# Side-chain replacements in a nanobody against an HxlR regulator

The target is an HxlR-family transcriptional regulator from Bacteroidota, or possibly one domain of it, and the binder is a nanobody. All structures and binding effects here are computed predictions, not measurements.

Target sequence: MEHLSEKECKSAGMAVRDTLETISGKWKLLLLLTFYKGGRRRFRELVKELNISPRVLSKELQELEMHKLVSRTVCDTRPVTVEYDITPYCKTLAPVISAMKEWGEQHRAEILGKKNTSENGGE

Starting nanobody: QLQLVESGGGLVQAGGSLRLSCTASGSTYEMGWFRQGPGKEREFVASIEWSDGDTYYVDSVKGRFTISRDNAKNTLYLQMNSLKSEDTAVYYCAALLLEDDVDFSHWGKGTRVTVSS

Predicted starting complex, target first:
């Protein structure tokens, strides 16, 4: 039987908490996935695509930038536009997101209890 | 430094019309109108985004006021129709400089509109 030390358990718990604090909430993962799928976006494109208020979006992007997950570029256009994109560092989250997705799918199947294969039973 | 100069204010009878203008000295991302009536806090009236031309209005002016712009002249307009006494206020031109600014940071000195009964 493997036995983790109290220090190892506490350290692992703090690391997981840091991850959650960085990407949790209504918008952060959605924003990161938006950049991952479609590349850089102008600020007002995100407002329209996500139906998010500019004030909430500004706060969410500032927090992601503080964690080095997105970068902000002021573009030399007329009018001046502002673009956001994921950083190279943000790409290191991809395995984490994939693991969360896989476990979430498995967990949903487990919790439902009933197989939706009964949808196939007559039709 | 961005400067905003309003004009077009004046005295008008209820039911009448007036057009406000605001000339900006440089590029802006969004421009708008706010107003402050006697003894009241300043309130949003209307705004227009420079790139897409999308417009926004406070409910109390919808159908009566139309915001527009002339990109070549860096000029913002507010066409005010069917004016009411409660529209009496100092009207301020305001601007957002950057696409991701969320608060208007640049303001004109204002132009007075008085609607008489």

Residues are numbered sequentially along each chain, without an antibody numbering scheme.

The starting design sets acidic side chains against a positively charged surface. Binder E30 and E49 form salt bridges with target R44, while D52 and D54 pair with target K48. Binder E99, D100 and D103 pair with target R42, R72 and R55, respectively. Nearby, binder Y29 and W50 rest against P79 in a target loop, and binder V102 lies against P54 and R55 in a target helix.

Each trial modifies the baseline, meaning the best design so far, and is compared with it.

1. D52G+V102Y ranks worse than the starting design. The variant cannot be placed reliably, so its contacts are unknown. Glycine removes a charge that pairs with target K48, and tyrosine may be too bulky beside target P54 and R55.

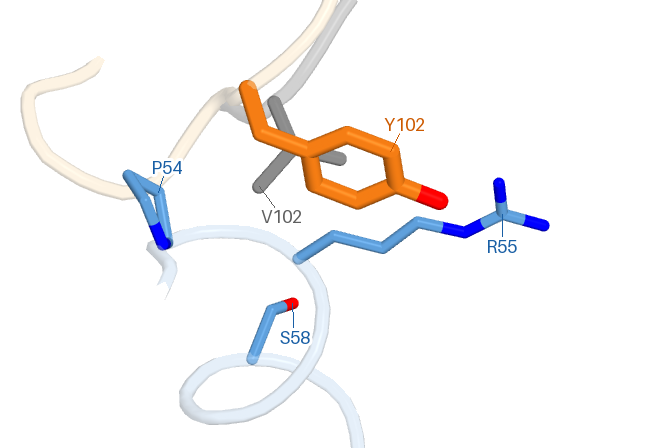
V102Y beside target P54, R55 and S58, with the old side chain gray, the new one orange and target residues blue. Here and below, any dashes link polar atoms that lie close in one sampled model; the discussion ignores those that don't recur across predictions.

2. S51D+L98M ranks far better, and both replacements enter the baseline. At binder position 51, a hydrogen bond to target R42 becomes a salt bridge. Methionine settles against target V74, V80 and V82, which leucine only grazes. Binder S27 also meets target R78 and P79, and binder E99 trades a hydrogen bond to target F43 for a backbone one to target V80. Both charge pairing and flexible nonpolar packing plausibly help.

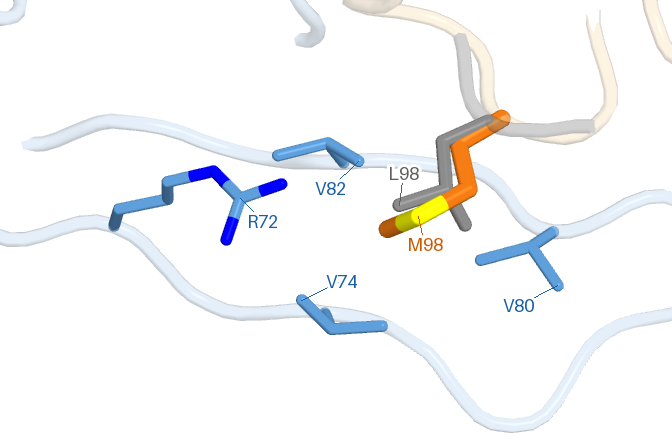
L98M among target R72, V74, V80 and V82.

3. D54S+D100E is far inferior by the score. Serine gives up the salt bridge to target K48. The longer E100 keeps its links to target R72 and Y84, but binder M98 loses target V74 and V82, suggesting that the extra length disturbs the loop.

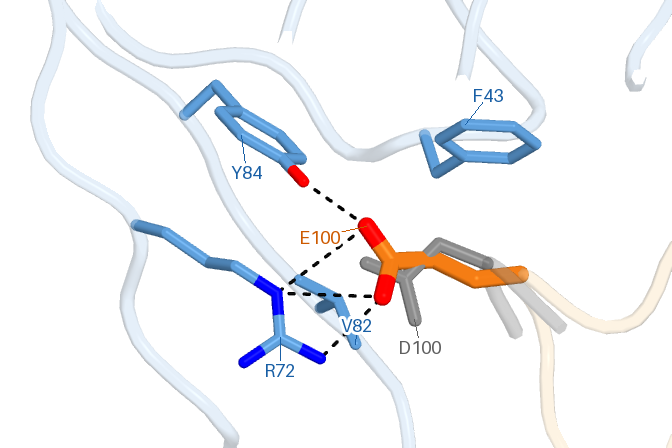
D100E with target F43, R72, V82 and Y84.

4. With Y29G+D51E, the design ranks far worse. Glycine lacks the ring that lies against target R44 and P79 and the hydroxyl that can bond to target R42. E51 keeps its salt bridge, but binder S27 and D54 lose contacts, so the disturbance extends beyond the replaced positions.

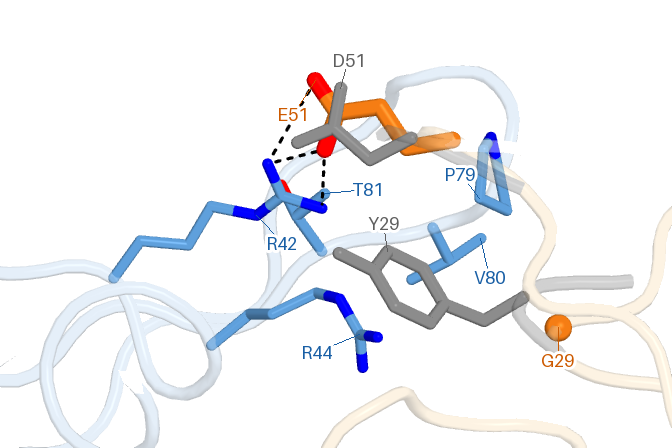
Y29G+D51E near target R42, R44 and P79.

5. E30W+V102W ranks far worse. No dependable arrangement emerges for the complex. One tryptophan removes an acidic partner of target R44, and the other may crowd target P54 and R55, where the compact valine fits.

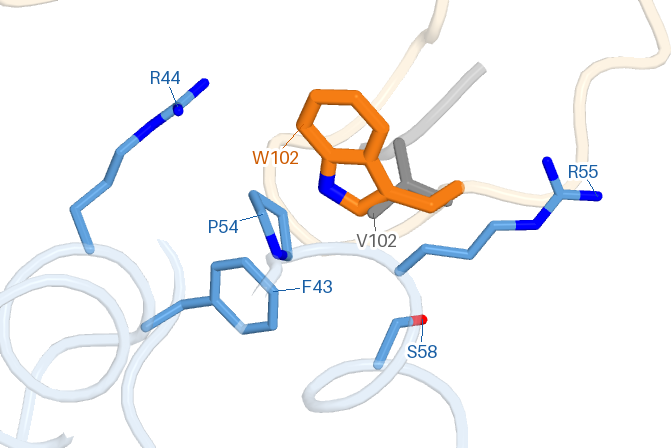
V102W near target F43, P54, R55 and S58.

6. D51Q+D54Q is far inferior to the baseline by the score. The salt bridges from these positions to target R42 and K48 disappear: Q51 leans on target P79, and Q54 finds no lasting partner. Glutamine is polar but neutral, which suggests that charge matters at one or both sites.

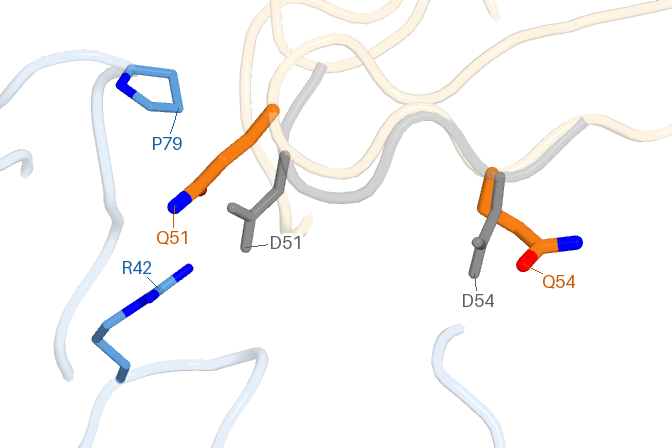
D51Q+D54Q with target R42 and P79, the old binder superimposed on the new pose.

7. The pair D51R+D100E ranks far worse. The binder's position becomes uncertain. Arginine puts a positive charge where aspartate pairs with target R42, so repulsion is a likely cause, though the longer acid at binder position 100 may contribute.

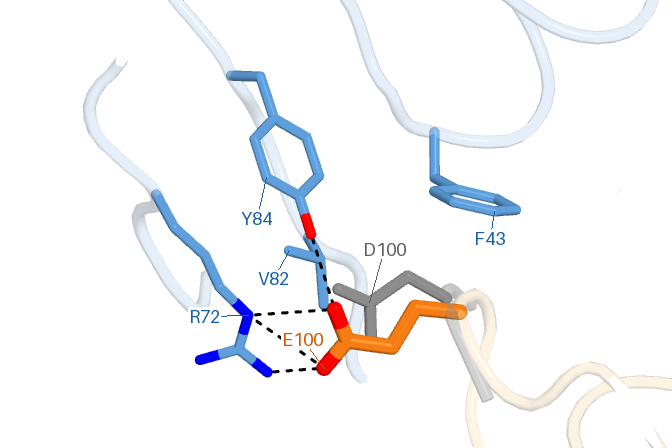
D100E beside target F43, R72, V82 and Y84.

8. Y29F+D100S ranks worse. Phenylalanine preserves the ring contacts with target R44 and P79 but drops the hydrogen bond to target R42. Serine reduces the salt bridge with target R72 to a hydrogen bond and no longer bonds to target Y84. Since packing survives at both sites, the polar losses are the likelier explanation.

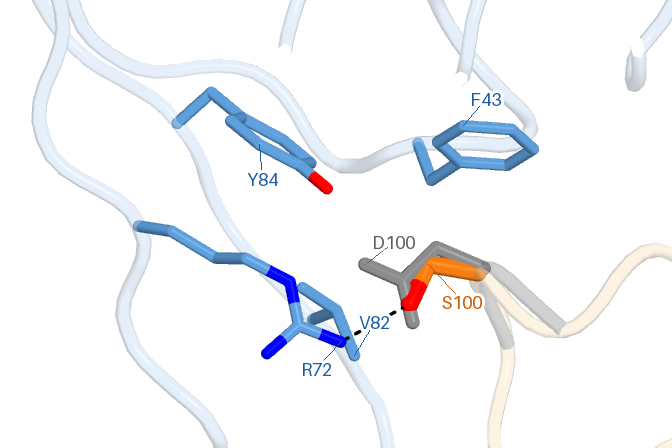
D100S with target F43, R72, V82 and Y84.

9. By the score, D100E+V102G is far inferior. There is no trustworthy placement to inspect. Glycine removes the side chain lying against target P54 and R55 and may loosen the loop, which must also accommodate a longer acid.

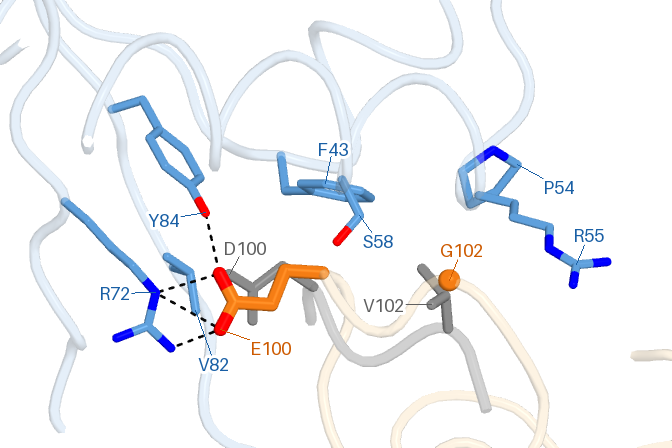
D100E+V102G near target P54, R55, R72 and Y84.

10. M98L+D100S ranks far worse. The modelled complex is too uncertain to show contacts. D100S also appears in the milder setback of trial 8, hinting that methionine's fit against the target valines matters, although the accompanying replacements differ.

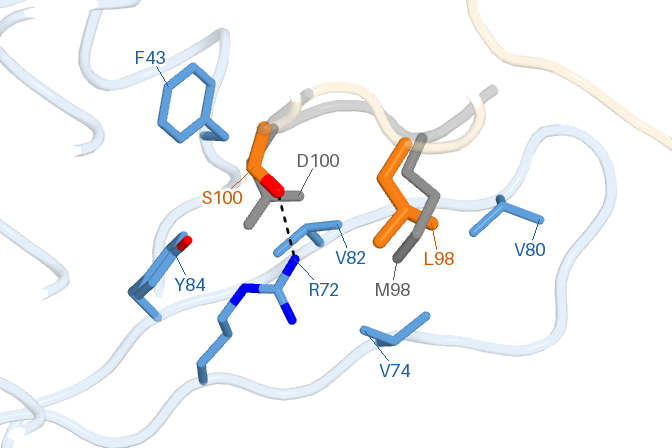
M98L+D100S among target R72, V74, V80, V82 and Y84.

11. D54R+D100E proves far inferior by the score. The prediction settles on no clear pose. Arginine would bring a like charge toward target K48, the former partner of binder D54, but its effect cannot be separated from that of D100E.

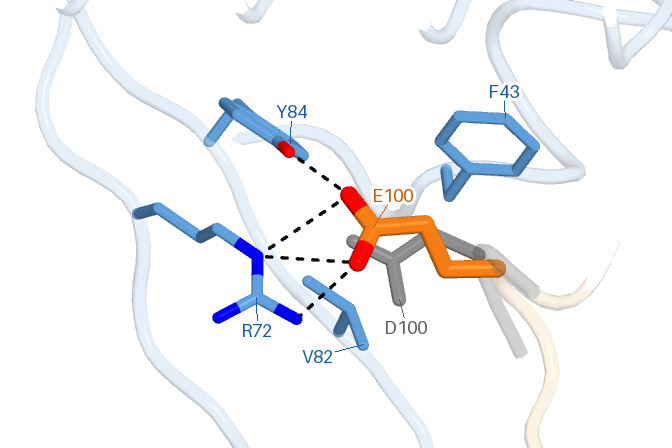
D100E near target F43, R72, V82 and Y84.

12. With M98F+D103E, the nanobody ranks far worse. Phenylalanine still covers target V74, V80 and V82, but E103 loses the salt bridge to target R55 despite keeping its charge. Binder S27 also leaves target R78 and P79. The rigid ring, the longer acid or both may shift how the binder sits.

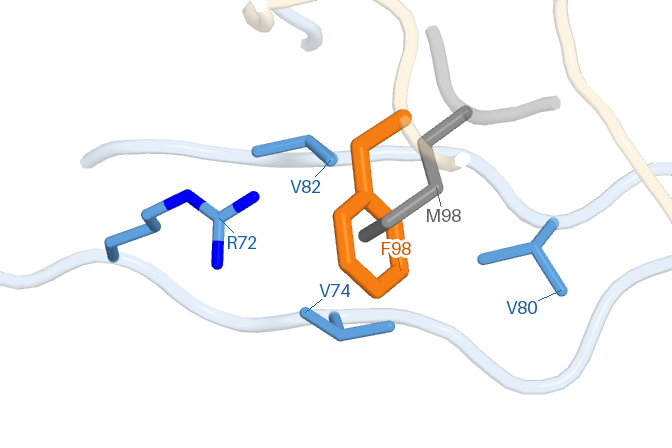
M98F against target R72, V74, V80 and V82.

13. M98L+V102G ranks far worse than the baseline. Its placement is unreliable. A plausible reading is that it thins nonpolar contact on both sides of binder E99 and D100, at the target valines and at target P54.

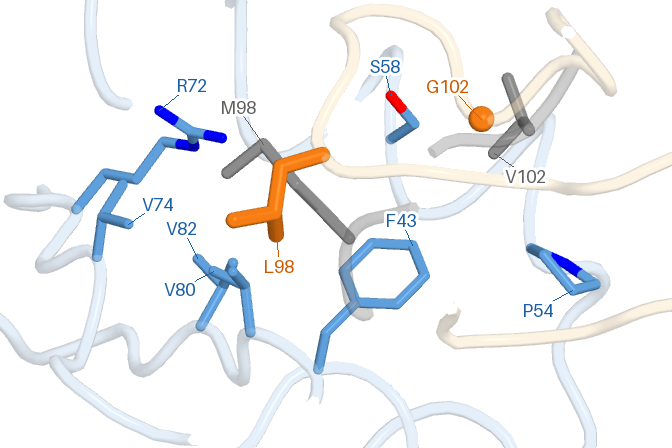
M98L+V102G near target P54, V74, V80 and V82, the variant superimposed on the earlier design's pose.

14. S27D+S105D is superior by the score, and both replacements join S51D+L98M in the baseline. D27 lies against target R78 and P79 just as serine does, and binder position 105 has no persistent contact before or after. These contacts do not explain the gain, though extra negative charge may suit the basic surface at longer range.

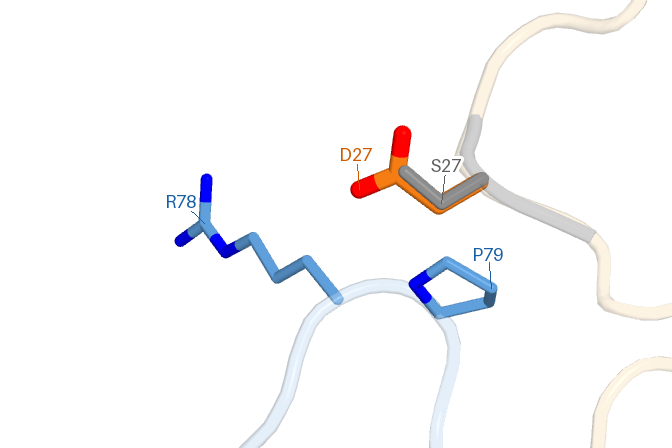
S27D beside target R78 and P79.

15. Y29E+E49Q ranks far worse than the new baseline. E29 gains a salt bridge to target R44 but sacrifices the aromatic packing. Binder E49 pairs with both target R44 and K48 in this baseline, whereas Q49 holds neither. Binder D54 also loses its salt bridge, and E99 its backbone hydrogen bonds to target R44 and V80.

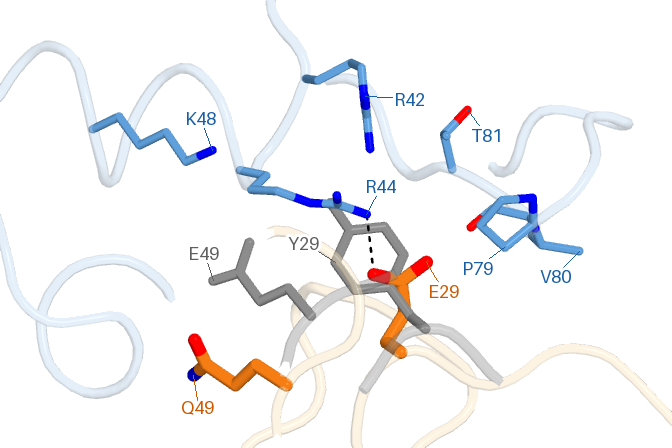
Y29E+E49Q with target R42, R44, K48 and P79.

16. T28F+E49D is inferior by the score. F28 gains a backbone hydrogen bond with target V80, but D49 only brushes target R44, and target K48 loses its bridges to binder positions 49 and 54. Aspartate seems too short to do glutamate's job here.

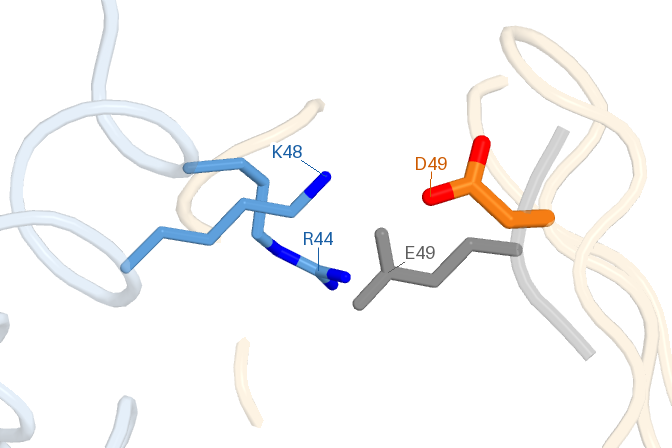
E49D beside target R44 and K48.

17. The combination E49P+W50S ranks worse. Proline cannot form the salt bridges to target R44 and K48, and serine offers target P79 little of tryptophan's broad surface. Binder D51 and D54 lose their salt bridges too, perhaps because proline reshapes the loop.

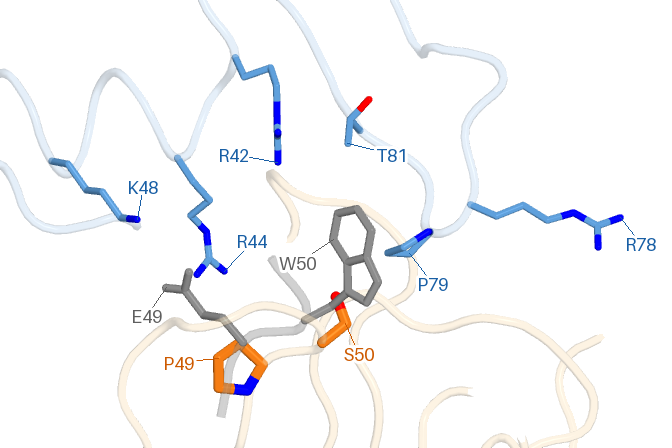
E49P+W50S near target R42, R44, K48 and P79.

18. D27K+M98W comes out far inferior by the score. With no reliable pose, the reasons are inferred: lysine may repel target R78, and tryptophan may be too large for methionine's place against target V74 and V80.

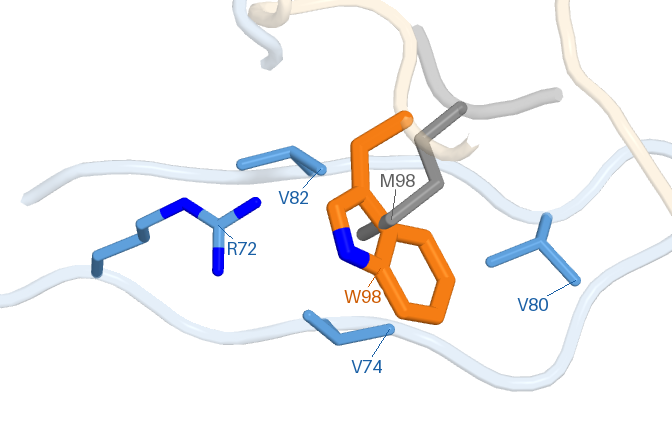
M98W among target R72, V74, V80 and V82.

19. E99Q+D103E ranks far worse. The variant's contacts cannot be assigned with confidence. In the baseline, E99 pairs with target R42 and hydrogen-bonds to the target backbone at R44, V80 and V82. Glutamine keeps the shape but removes the charge, which could upset that network. D103E, also present in trial 12, may share responsibility.

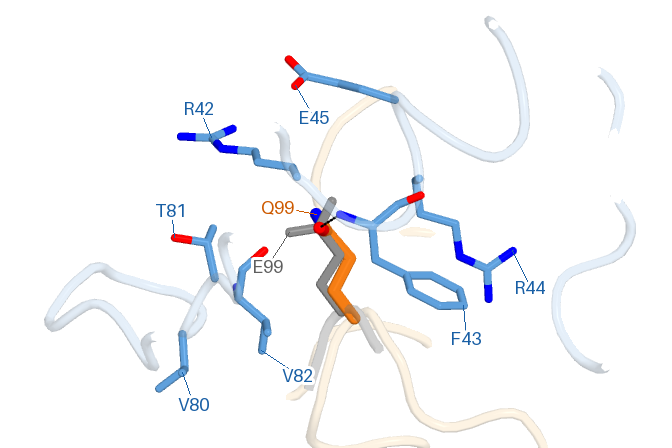
E99Q with target R42, F43, R44, V80 and V82.

The best design is the baseline from trial 14, carrying S27D+S51D+L98M+S105D. It ranks far better than the start, and its interface is predicted with confidence.

Final nanobody: QLQLVESGGGLVQAGGSLRLSCTASGDTYEMGWFRQGPGKEREFVASIEWDDGDTYYVDSVKGRFTISRDNAKNTLYLQMNSLKSEDTAVYYCAALLMEDDVDFDHWGKGTRVTVSS

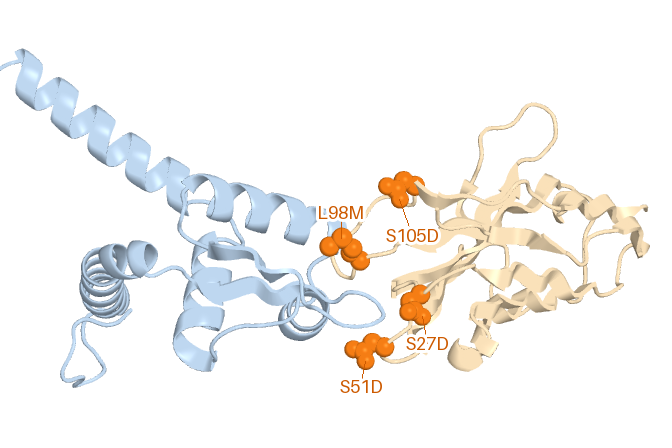
The final complex, with the target pale blue, the binder pale orange and side chains that differ from the start as orange spheres.

Against this target, the predictions favor an acidic binder with well-placed charges. Binder E30, E49, D52 and D54 meet the target helix bearing R44 and K48. Binder D51 and E99 meet target R42, with E99 also tied to the target backbone, while binder D100 and D103 meet target R72 and R55. Length appears to matter as well as charge: the favored pattern is glutamate at binder position 49 and aspartate at 51, 100 and 103. Aspartates at binder positions 27 and 105 are favored as a pair.

For packing, the predictions favor aromatic Y29 and W50 against target P79, flexible M98 against target V74 and V80, and compact V102 against target P54 and R55. Designs fare worse when they neutralize or reverse the interface acids, remove those aromatic rings, replace M98 with leucine or an aromatic residue, or put glycine or a large ring at binder position 102. Because every trial changes two residues, these preferences for individual positions remain inferences.